User: What is the target?

Reply: It is a RusA family crossover junction endodeoxyribonuclease from Acidaminococcus fermentans, or possibly one domain of it.

User: Where does the nanobody sit? These are the starting sequences.

Target: MAEREGDVYVFIIKGRPITKKNSSRWAGRGKLLPSASYKAYAQAALWQLKQQMRAQGLDPSGREPIPYAMAVTCHYWMPNRQSWPDLVGLLQATSDILQEAGIIQDDGLIVDYGNSHIEGISKENPKVDITIRTIPPGDPVYKINPKLKGVKE

Nanobody: QVQLQESGGGLVQAGGSLRLSCAASGSIGEILYEGWYRQAPGKQRELVAAIYDSGTTAYANSVKGRFTISRDNAANTVYLQMNSLKPEDTAVYYCNVLLEDADGDFYDYWGQGTQVTVSS

The two are predicted to dock like this:
């Protein structure tokens, strides 16, 4: 198998950026369910990401996700000022979707969100631009972070 | 249908510069991002540089500070300016475009590749 050489990956999710808790519902037994709007967003996002994974050298089935420490930069565009989300909620939703798609092994491997922010308003093209940068072997984070123990170089 | 025409590759001495061009033609839909990938013998294809429709760029660590991606929207052309070239930059360079069609489906297109060879 050829040695993995890439250290940067790029993805786009089109659609109004949304958090999991914008319209949460109780499912009984004290559990929260994602809103119907989040579920629709996540399904569309998974479909879009699967189309992009092969171009990035990733398995479209999600069986070989990125297993390294990484920095993930997300730049968001909202369609309007209504229901303005918290950045941390957007980052959580995006990170969960990257894991669900099989792009990353575990969102706990994200150790830096870099220059992530809500860029502004785009009525016609709400989206998130996602840049993933793997952290090279030998970085001190691999000795500190227990989720990184056993990561094969 | 979209066709990508690459140009600008060749043989250059270490420390030199090249500018790759990728012109898109045909039934161009909405471009979501464009990128340059490279593949050296025995290695996996890797992303070198990308530019989103927003103008935001991303670079591999190995080329950051030496390579610059830019886009001429009027010409539907993306450029990769490669400065301070090293023998390690020797590879086939591929242009890649991600498009969204009218139905909202994403499609990626690839050029045929252009050889860049950097000699000592």
């Amino acid at each position: 198998m050829a040695e993995r050489e890439g250290d940067v990956y790029v993805f786009i999710i089109k659609g109004r950026p949304i958090t999991k808790k914008n319209s949460s519902r109780w499912a009984g037994r004290g559990k929260l369910l994602p809103s119907a709007s989040y579920k629709a967003y996540a399904q569309a996002a998974l479909w879009q990401l699967k189309q992009q994974m092969r171009a990035q050298g990733l398995d479209p089935s999600g069986r070989e996700p990125i297993p390294y420490a990484m920095a993930v930069t997300c730049h968001y565009w909202m369609p309007n000022r209504q229901s303005w989300p918290d950045l941390v909620g957007l980052l959580q939703a995006t990170s969960d979707i990257l894991q669900e798609a099989g792009i990353i092994q575990d969102d706990g491997l994200i150790v830096d969100y870099g220059n992530s922010h809500i860029e502004g308003i785009s009525k016609e093209n709400p989206k998130v631009d996602i840049t993933i940068r793997t952290i090279p072997p030998g970085d001190p984070v691999y000795k500190i972070n227990p989720k990184l123990k056993g990561v094969k170089e | 249908q979209v066709q990508l025409q690459e140009s600008g590759g060749g043989l250059v001495q270490a420390g030199g510069s090249l500018r790759l061009s990728c012109a898109a033609s045909g039934s161009i839909g909405e471009i979501l991002y464009e990128g340059w990938y490279r593949q050296a013998p025995g290695k996996q294809r890797e992303l070198v540089a990308a530019i989103y429709d927003s103008g935001t760029t991303a670079y591999a660590n190995s080329v950051k500070g030496r390579f610059t991606i830019s886009r001429d929207n009027a010409a539907n052309t993306v450029y990769l300016q490669m400065n301070s070239l090293k023998p390690e930059d020797t590879a086939v360079y591929y242009c890649n475009v991600l498009l969204e069609d009218a139905d909202g489906d994403f499609y990626d297109y690839w050029g045929q590749g252009t050889q860049v060879t950097v000699s000592s």

Reply: It covers target strands carrying Val10, Ile12, Lys14 and the stretch from Lys127 to Arg133, plus a helix running through Gln48 to Gln56. Numbering is sequential along each chain, with no antibody scheme. All structures here are computer models, and every effect on binding is predicted from them, not measured.

User: With the starting nanobody as the baseline, what do p.Tyr52Ile and p.Tyr59Asp do?

Reply: They give a large predicted loss. In CDR2, Tyr52 lies against target Val10, Ile12 and Asp129 and hydrogen-bonds to Thr131 and the Ile130 backbone. Isoleucine loses both bonds and the Ile12 contact. Asp59 adds a salt bridge to target Arg133, apparently too little to compensate.

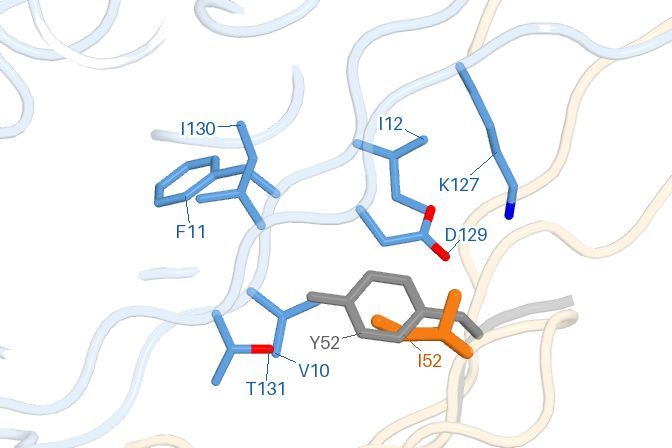
The p.Tyr52Ile substitution among target residues including Val10, Ile12, Asp129 and Thr131, with the old side chain gray, the new one orange and the target blue. Dashes in these pictures mark polar contacts in a single prediction; the text follows the consensus of the predictions, so the two can differ.

User: What about p.Tyr59His with p.Asp105Glu?

Reply: Predicted binding is about the same. Position 59 holds target Arg133 through its backbone, which histidine can do equally well. In CDR3, Glu105 only grazes target Trp47 and Gln51, much as aspartate grazes Trp47.

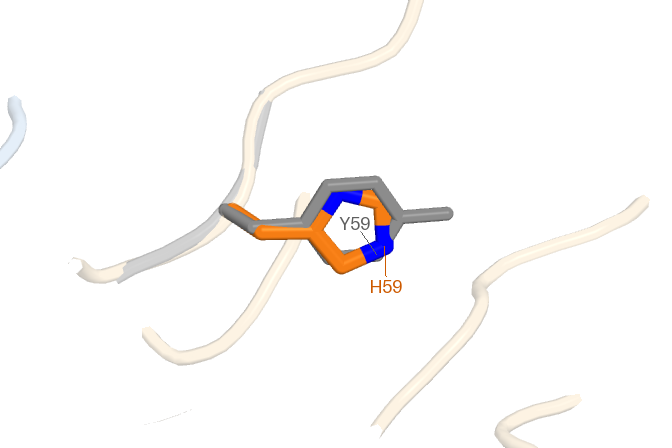
The p.Tyr59His substitution, with no target residue near enough to be drawn.

User: And p.Thr56Ser with p.Asp108Glu?

Reply: This pair is expected to hurt. Ser56 in CDR2 brushes target His75 just as threonine does. In CDR3, the longer Glu108 settles against target Ala55, where aspartate only skims Gln51 and Ala55. These contacts do not explain the loss.

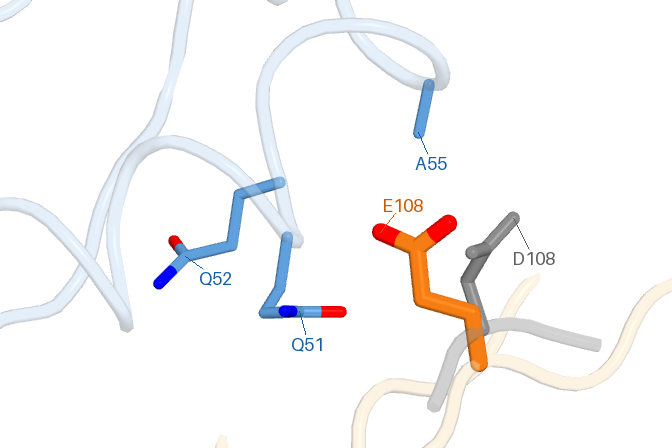
The p.Asp108Glu substitution beside target Gln51, Gln52 and Ala55.

User: How does the mutant with p.Ala58Glu and p.Tyr59Ala fare?

Reply: The predicted effect is neutral. Ala58 in CDR2 has only faint contacts, whereas glutamate meets target Val10, hydrogen-bonds to Thr131 and forms a salt bridge with Arg133, all for no net benefit. Ala59 keeps the backbone bond, again suggesting that the ring there is dispensable.

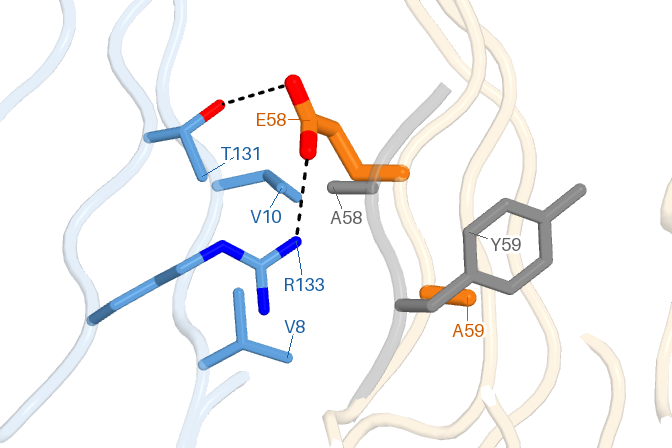
The p.Ala58Glu and p.Tyr59Ala substitutions with target Val8, Val10, Thr131 and Arg133.

User: What happens with p.Leu32Trp and p.Tyr52Val?

Reply: Predicted binding is weaker. In CDR1, leucine only grazes target Ile12 and Lys14, while tryptophan presses against both and reaches Gln48 and Gln52. Val52, however, retains only target Ile12 and loses both hydrogen bonds. Nearby binder residues find new polar partners, but Glu100 and Phe106 let go of target Lys14. Removing Tyr52 is a plausible cause, though it is not isolated.

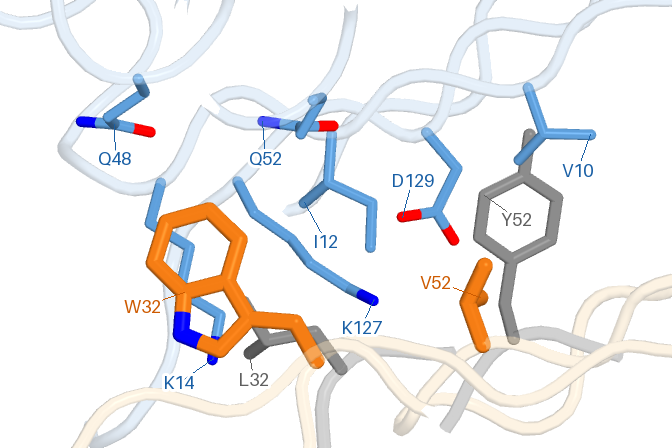
The p.Tyr52Val and p.Leu32Trp substitutions among target residues including Val10, Ile12, Lys14 and Gln52.

User: What does p.Thr56Arg do alone?

Reply: It makes no real predicted difference. Arginine turns a faint touch on target His75 into close contact and a hydrogen bond, and adds a salt bridge to Glu119. Exposed polar pairs compete with water, which may be why they earn so little.

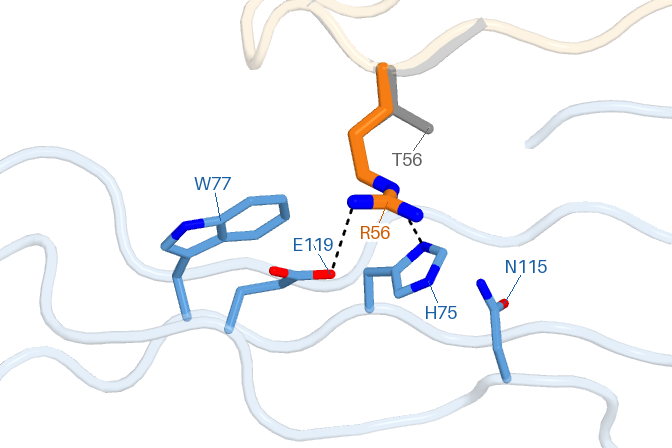
The p.Thr56Arg substitution with target His75, Trp77, Asn115 and Glu119.

User: How about p.Leu98Lys with p.Phe106Leu, both in CDR3?

Reply: By the model, this mutant is about as likely to bind as the baseline. Lys98 rests on target Gln52 as leucine does, presumably using its long carbon chain. Leu106 keeps target Lys14 but gives up the ring's contacts with Gln48 and Gln52. Binder Glu30 also loses its salt bridge to target Lys14, with no evident cost.

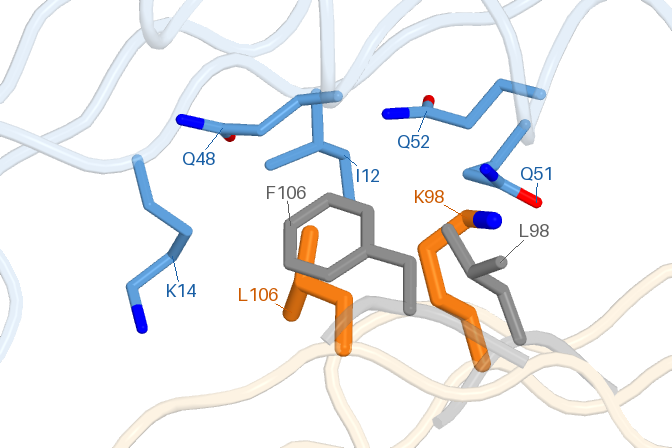
The p.Phe106Leu and p.Leu98Lys substitutions near target Ile12, Lys14, Gln48, Gln51 and Gln52.

User: And p.Leu98Thr with p.Phe106Gln, at the same positions?

Reply: The predicted effect is strongly negative. The short Thr98 scarcely reaches target Gln52. Gln106 hydrogen-bonds to target Gln48 and Gln52 but leaves Lys14. Compared with the previous mutant, this suggests that nonpolar bulk at one or both positions matters more than added hydrogen bonds.

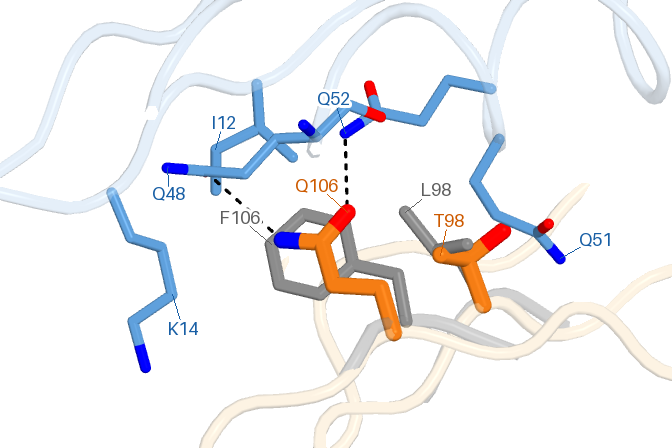
The p.Phe106Gln and p.Leu98Thr substitutions near target Ile12, Lys14, Gln48, Gln51 and Gln52.

User: What does p.Asp108Asn do?

Reply: It brings a predicted gain and becomes the baseline. Where aspartate only skims the helix, asparagine rests on target Ala55 and hydrogen-bonds to the Gln51 backbone. Its neutral amide can donate to a carbonyl, which a carboxylate cannot, and that probably helps. Binder Arg45 gains a bond to the target Ala55 backbone, while binder Tyr33 loses one to target Gln56.

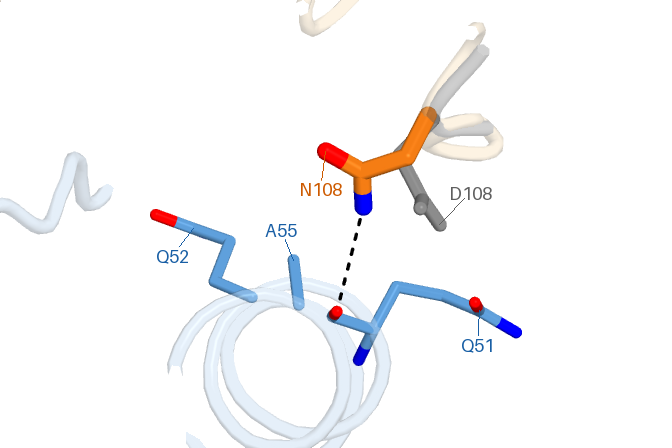
The p.Asp108Asn substitution beside target Gln51, Gln52 and Ala55.

User: What about p.Ser54Thr?

Reply: Predicted binding holds level. This CDR2 residue stays against target Trp77 but loses its hydrogen bond to Asp129, and the new bond from binder Arg45 disappears too. Neither seems essential.

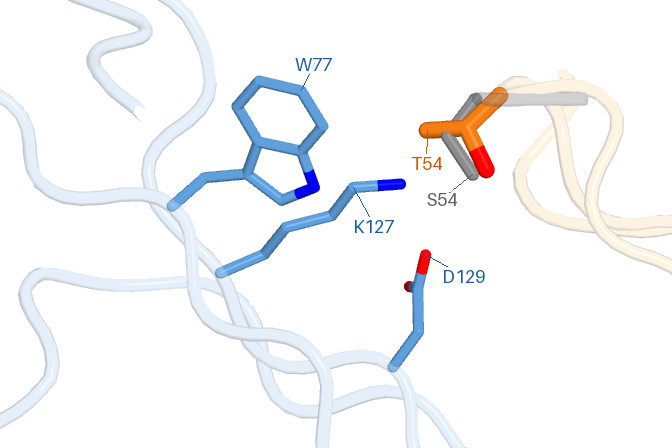
The p.Ser54Thr substitution with target Trp77, Lys127 and Asp129.

User: And p.Glu30Arg with p.Phe106Leu?

Reply: Together they are expected to help, and both join the baseline. In CDR1, Arg30 trades a salt bridge with target Lys14 for contact with Asn125, despite bringing two positive charges close. Leu106 keeps target Lys14 and Gln48 but drops Gln52. Binder Leu32, Leu98 and Tyr107 close in on target Lys14, Ile12 and Gln51, respectively. That tighter fit may outweigh several lost hydrogen bonds, including Asn108's to the target Gln51 backbone. Neither substitution can take the credit alone.

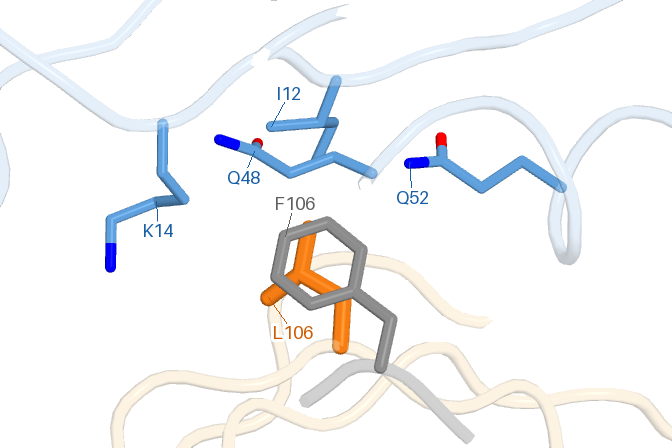
The p.Phe106Leu substitution with target Ile12, Lys14, Gln48 and Gln52.

User: How do p.Leu32Asn and p.Asp53Asn fare?

Reply: The prediction hardly moves. Asn32 keeps target Ile12 but loses Lys14. In CDR2, Asn53 replaces a salt bridge to target Lys127 with a hydrogen bond, and removes a negative charge from beside target Asp129. Lost attraction and relieved repulsion may cancel.

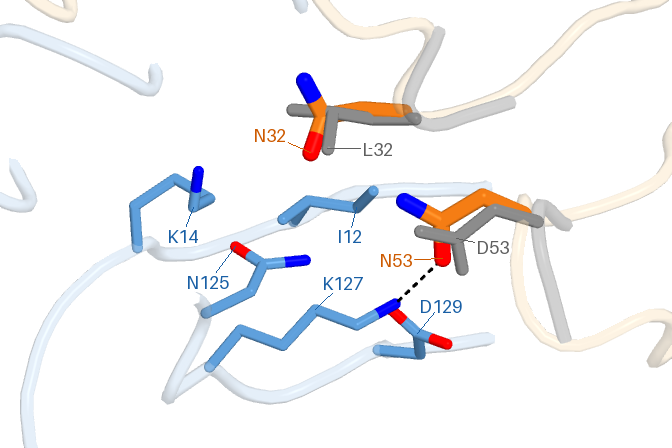
The p.Asp53Asn and p.Leu32Asn substitutions near target Ile12, Lys14, Asn125, Lys127 and Asp129.

User: What do p.Leu32Tyr and p.Tyr33Ile do?

Reply: This mutant is more likely to bind, by the model, and is the new baseline. Tyr32 keeps leucine's contacts with target Ile12 and Lys14, extends to Lys127 and Asn125, and hydrogen-bonds to the latter. Ile33 adds target Phe11 to Val10 and Ile12. Binder Gly104 gains a backbone bond to target Lys14, and binder Arg30 no longer crowds that charge. Fuller coverage of the strands may explain the gain, which belongs to the pair.

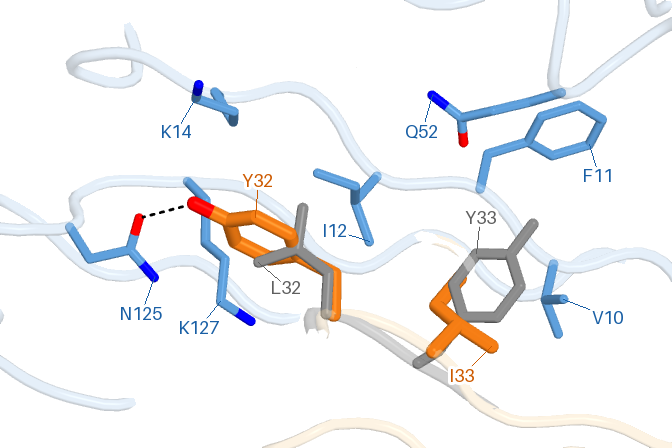
The p.Leu32Tyr and p.Tyr33Ile substitutions among target residues including Val10, Phe11, Ile12, Lys14 and Asn125.

User: What about p.Tyr52Pro with p.Leu98Phe?

Reply: Predicted binding is much weaker. Pro52 touches only target Asp129, giving up Val10, Ile12 and both hydrogen bonds, and binder Tyr32 loses target Asn125 and Lys127. Phe98 meets target Gln52 as leucine does. Proline is the likelier cause, since it removes the aromatic ring and may distort CDR2.

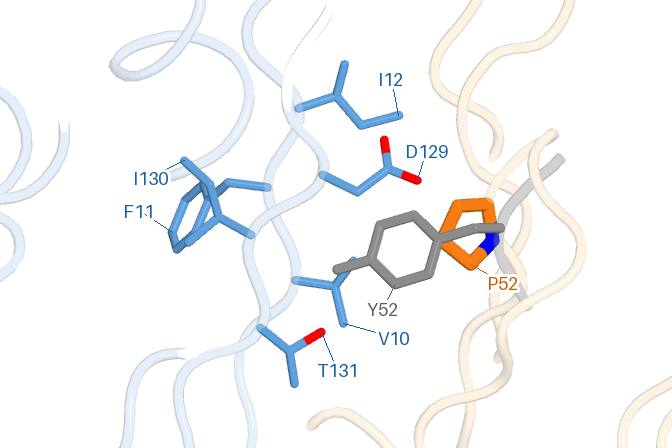
The p.Tyr52Pro substitution among target residues including Val10, Ile12, Asp129, Ile130 and Thr131.

User: And p.Asp53Ser with p.Asp105Ser?

Reply: There is no appreciable predicted change. Ser53 gives up the salt bridge to target Lys127 but also ends the repulsion with Asp129, much as asparagine does. Ser105 has no lasting contact, but aspartate there only brushes target Trp47 anyway.

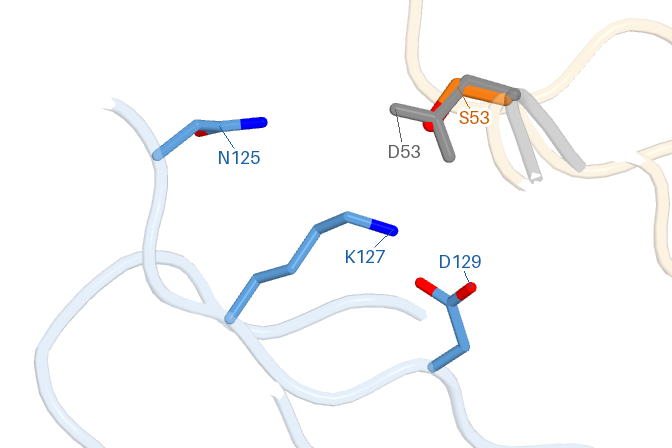
The p.Asp53Ser substitution with target Asn125, Lys127 and Asp129.

User: What happens with p.Ile33Pro and p.Ala58Ser?

Reply: The result is a predicted loss. Pro33 keeps target Ile12 but loses Val10 and Phe11, while Ser58, like alanine, makes only glancing contacts. Uncovering part of that hydrophobic strand, or constraining the binder's backbone, is the likely cost.

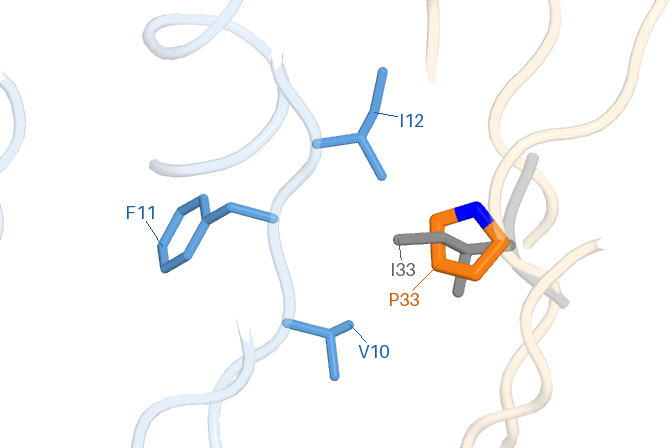
The p.Ile33Pro substitution with target Val10, Phe11 and Ile12.

User: How about p.Arg30Thr with p.Tyr107Phe?

Reply: Their predicted effect is negligible. Thr30 only just reaches target Asn125, where arginine makes firm contact, and Phe107 in CDR3 skims target Gln51 as tyrosine does. Arginine itself therefore seems unnecessary in this baseline.

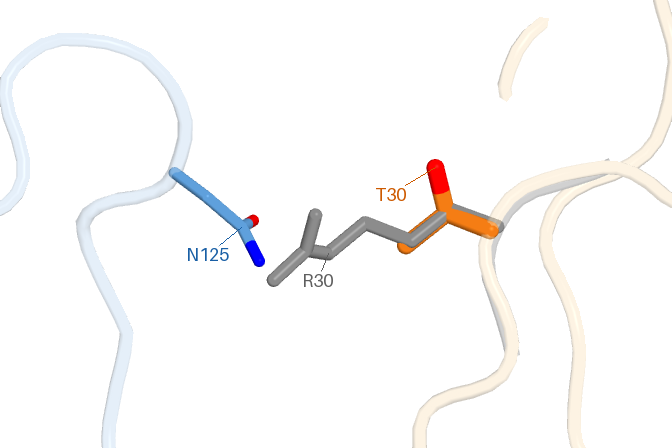
The p.Arg30Thr substitution beside target Asn125.

User: And p.Tyr107His?

Reply: Predicted binding stays much the same. Histidine grazes target Gln51 just as tyrosine does, so the type of ring seems to matter little.

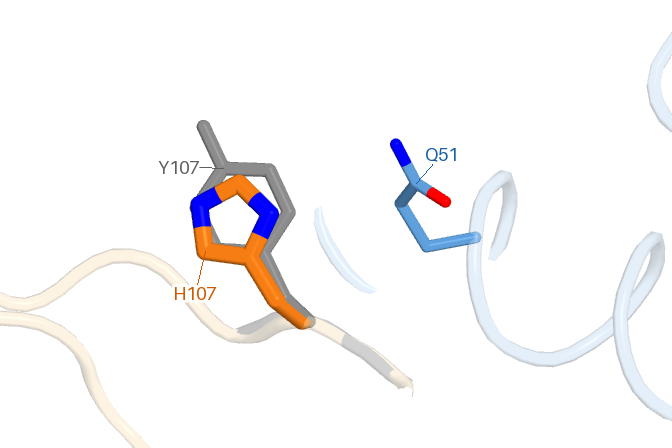
The p.Tyr107His substitution beside target Gln51.

User: Which design comes out best overall?

Reply: It is the baseline carrying p.Glu30Arg, p.Leu32Tyr, p.Tyr33Ile, p.Phe106Leu and p.Asp108Asn. Its predicted binding is far stronger than the starting nanobody's, and its interface is modelled with confidence.

Final nanobody: QVQLQESGGGLVQAGGSLRLSCAASGSIGRIYIEGWYRQAPGKQRELVAAIYDSGTTAYANSVKGRFTISRDNAANTVYLQMNSLKPEDTAVYYCNVLLEDADGDLYNYWGQGTQVTVSS

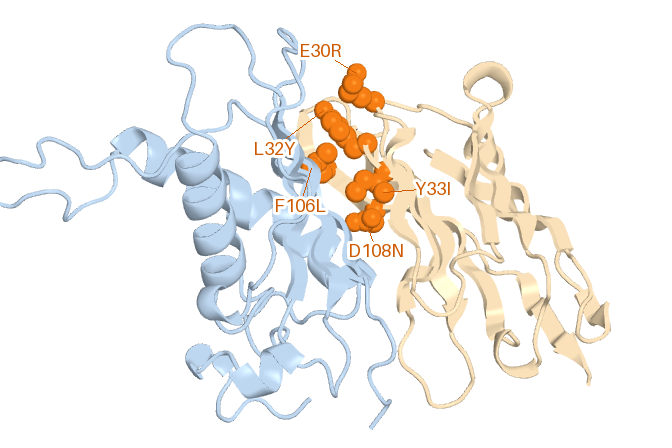
The whole final complex, with the target pale blue, the binder pale orange and the side chains that differ from the start as orange spheres.

User: So what does this target want from a binder?

Reply: The predictions favor close coverage of target Val10, Phe11, Ile12 and Lys14. On the binder, that means tyrosine at 52, combining a ring with hydrogen bonds to the neighboring strand, and tyrosine at 32 paired with isoleucine at 33. Toward the target helix, they favor a long or bulky side chain at 98, a hydrophobic one at 106 and neutral asparagine at 108.

Binder positions 53, 54, 59, 105 and 107 appear tolerant, and extra salt bridges from 56 or 58 bring no predicted benefit. The changes to avoid are replacing Tyr52 with a smaller nonpolar residue, proline at 33, threonine at 98 with glutamine at 106, and serine at 56 with glutamate at 108. Each of these predicted losses comes from a double substitution, so the blame on any single residue remains an inference.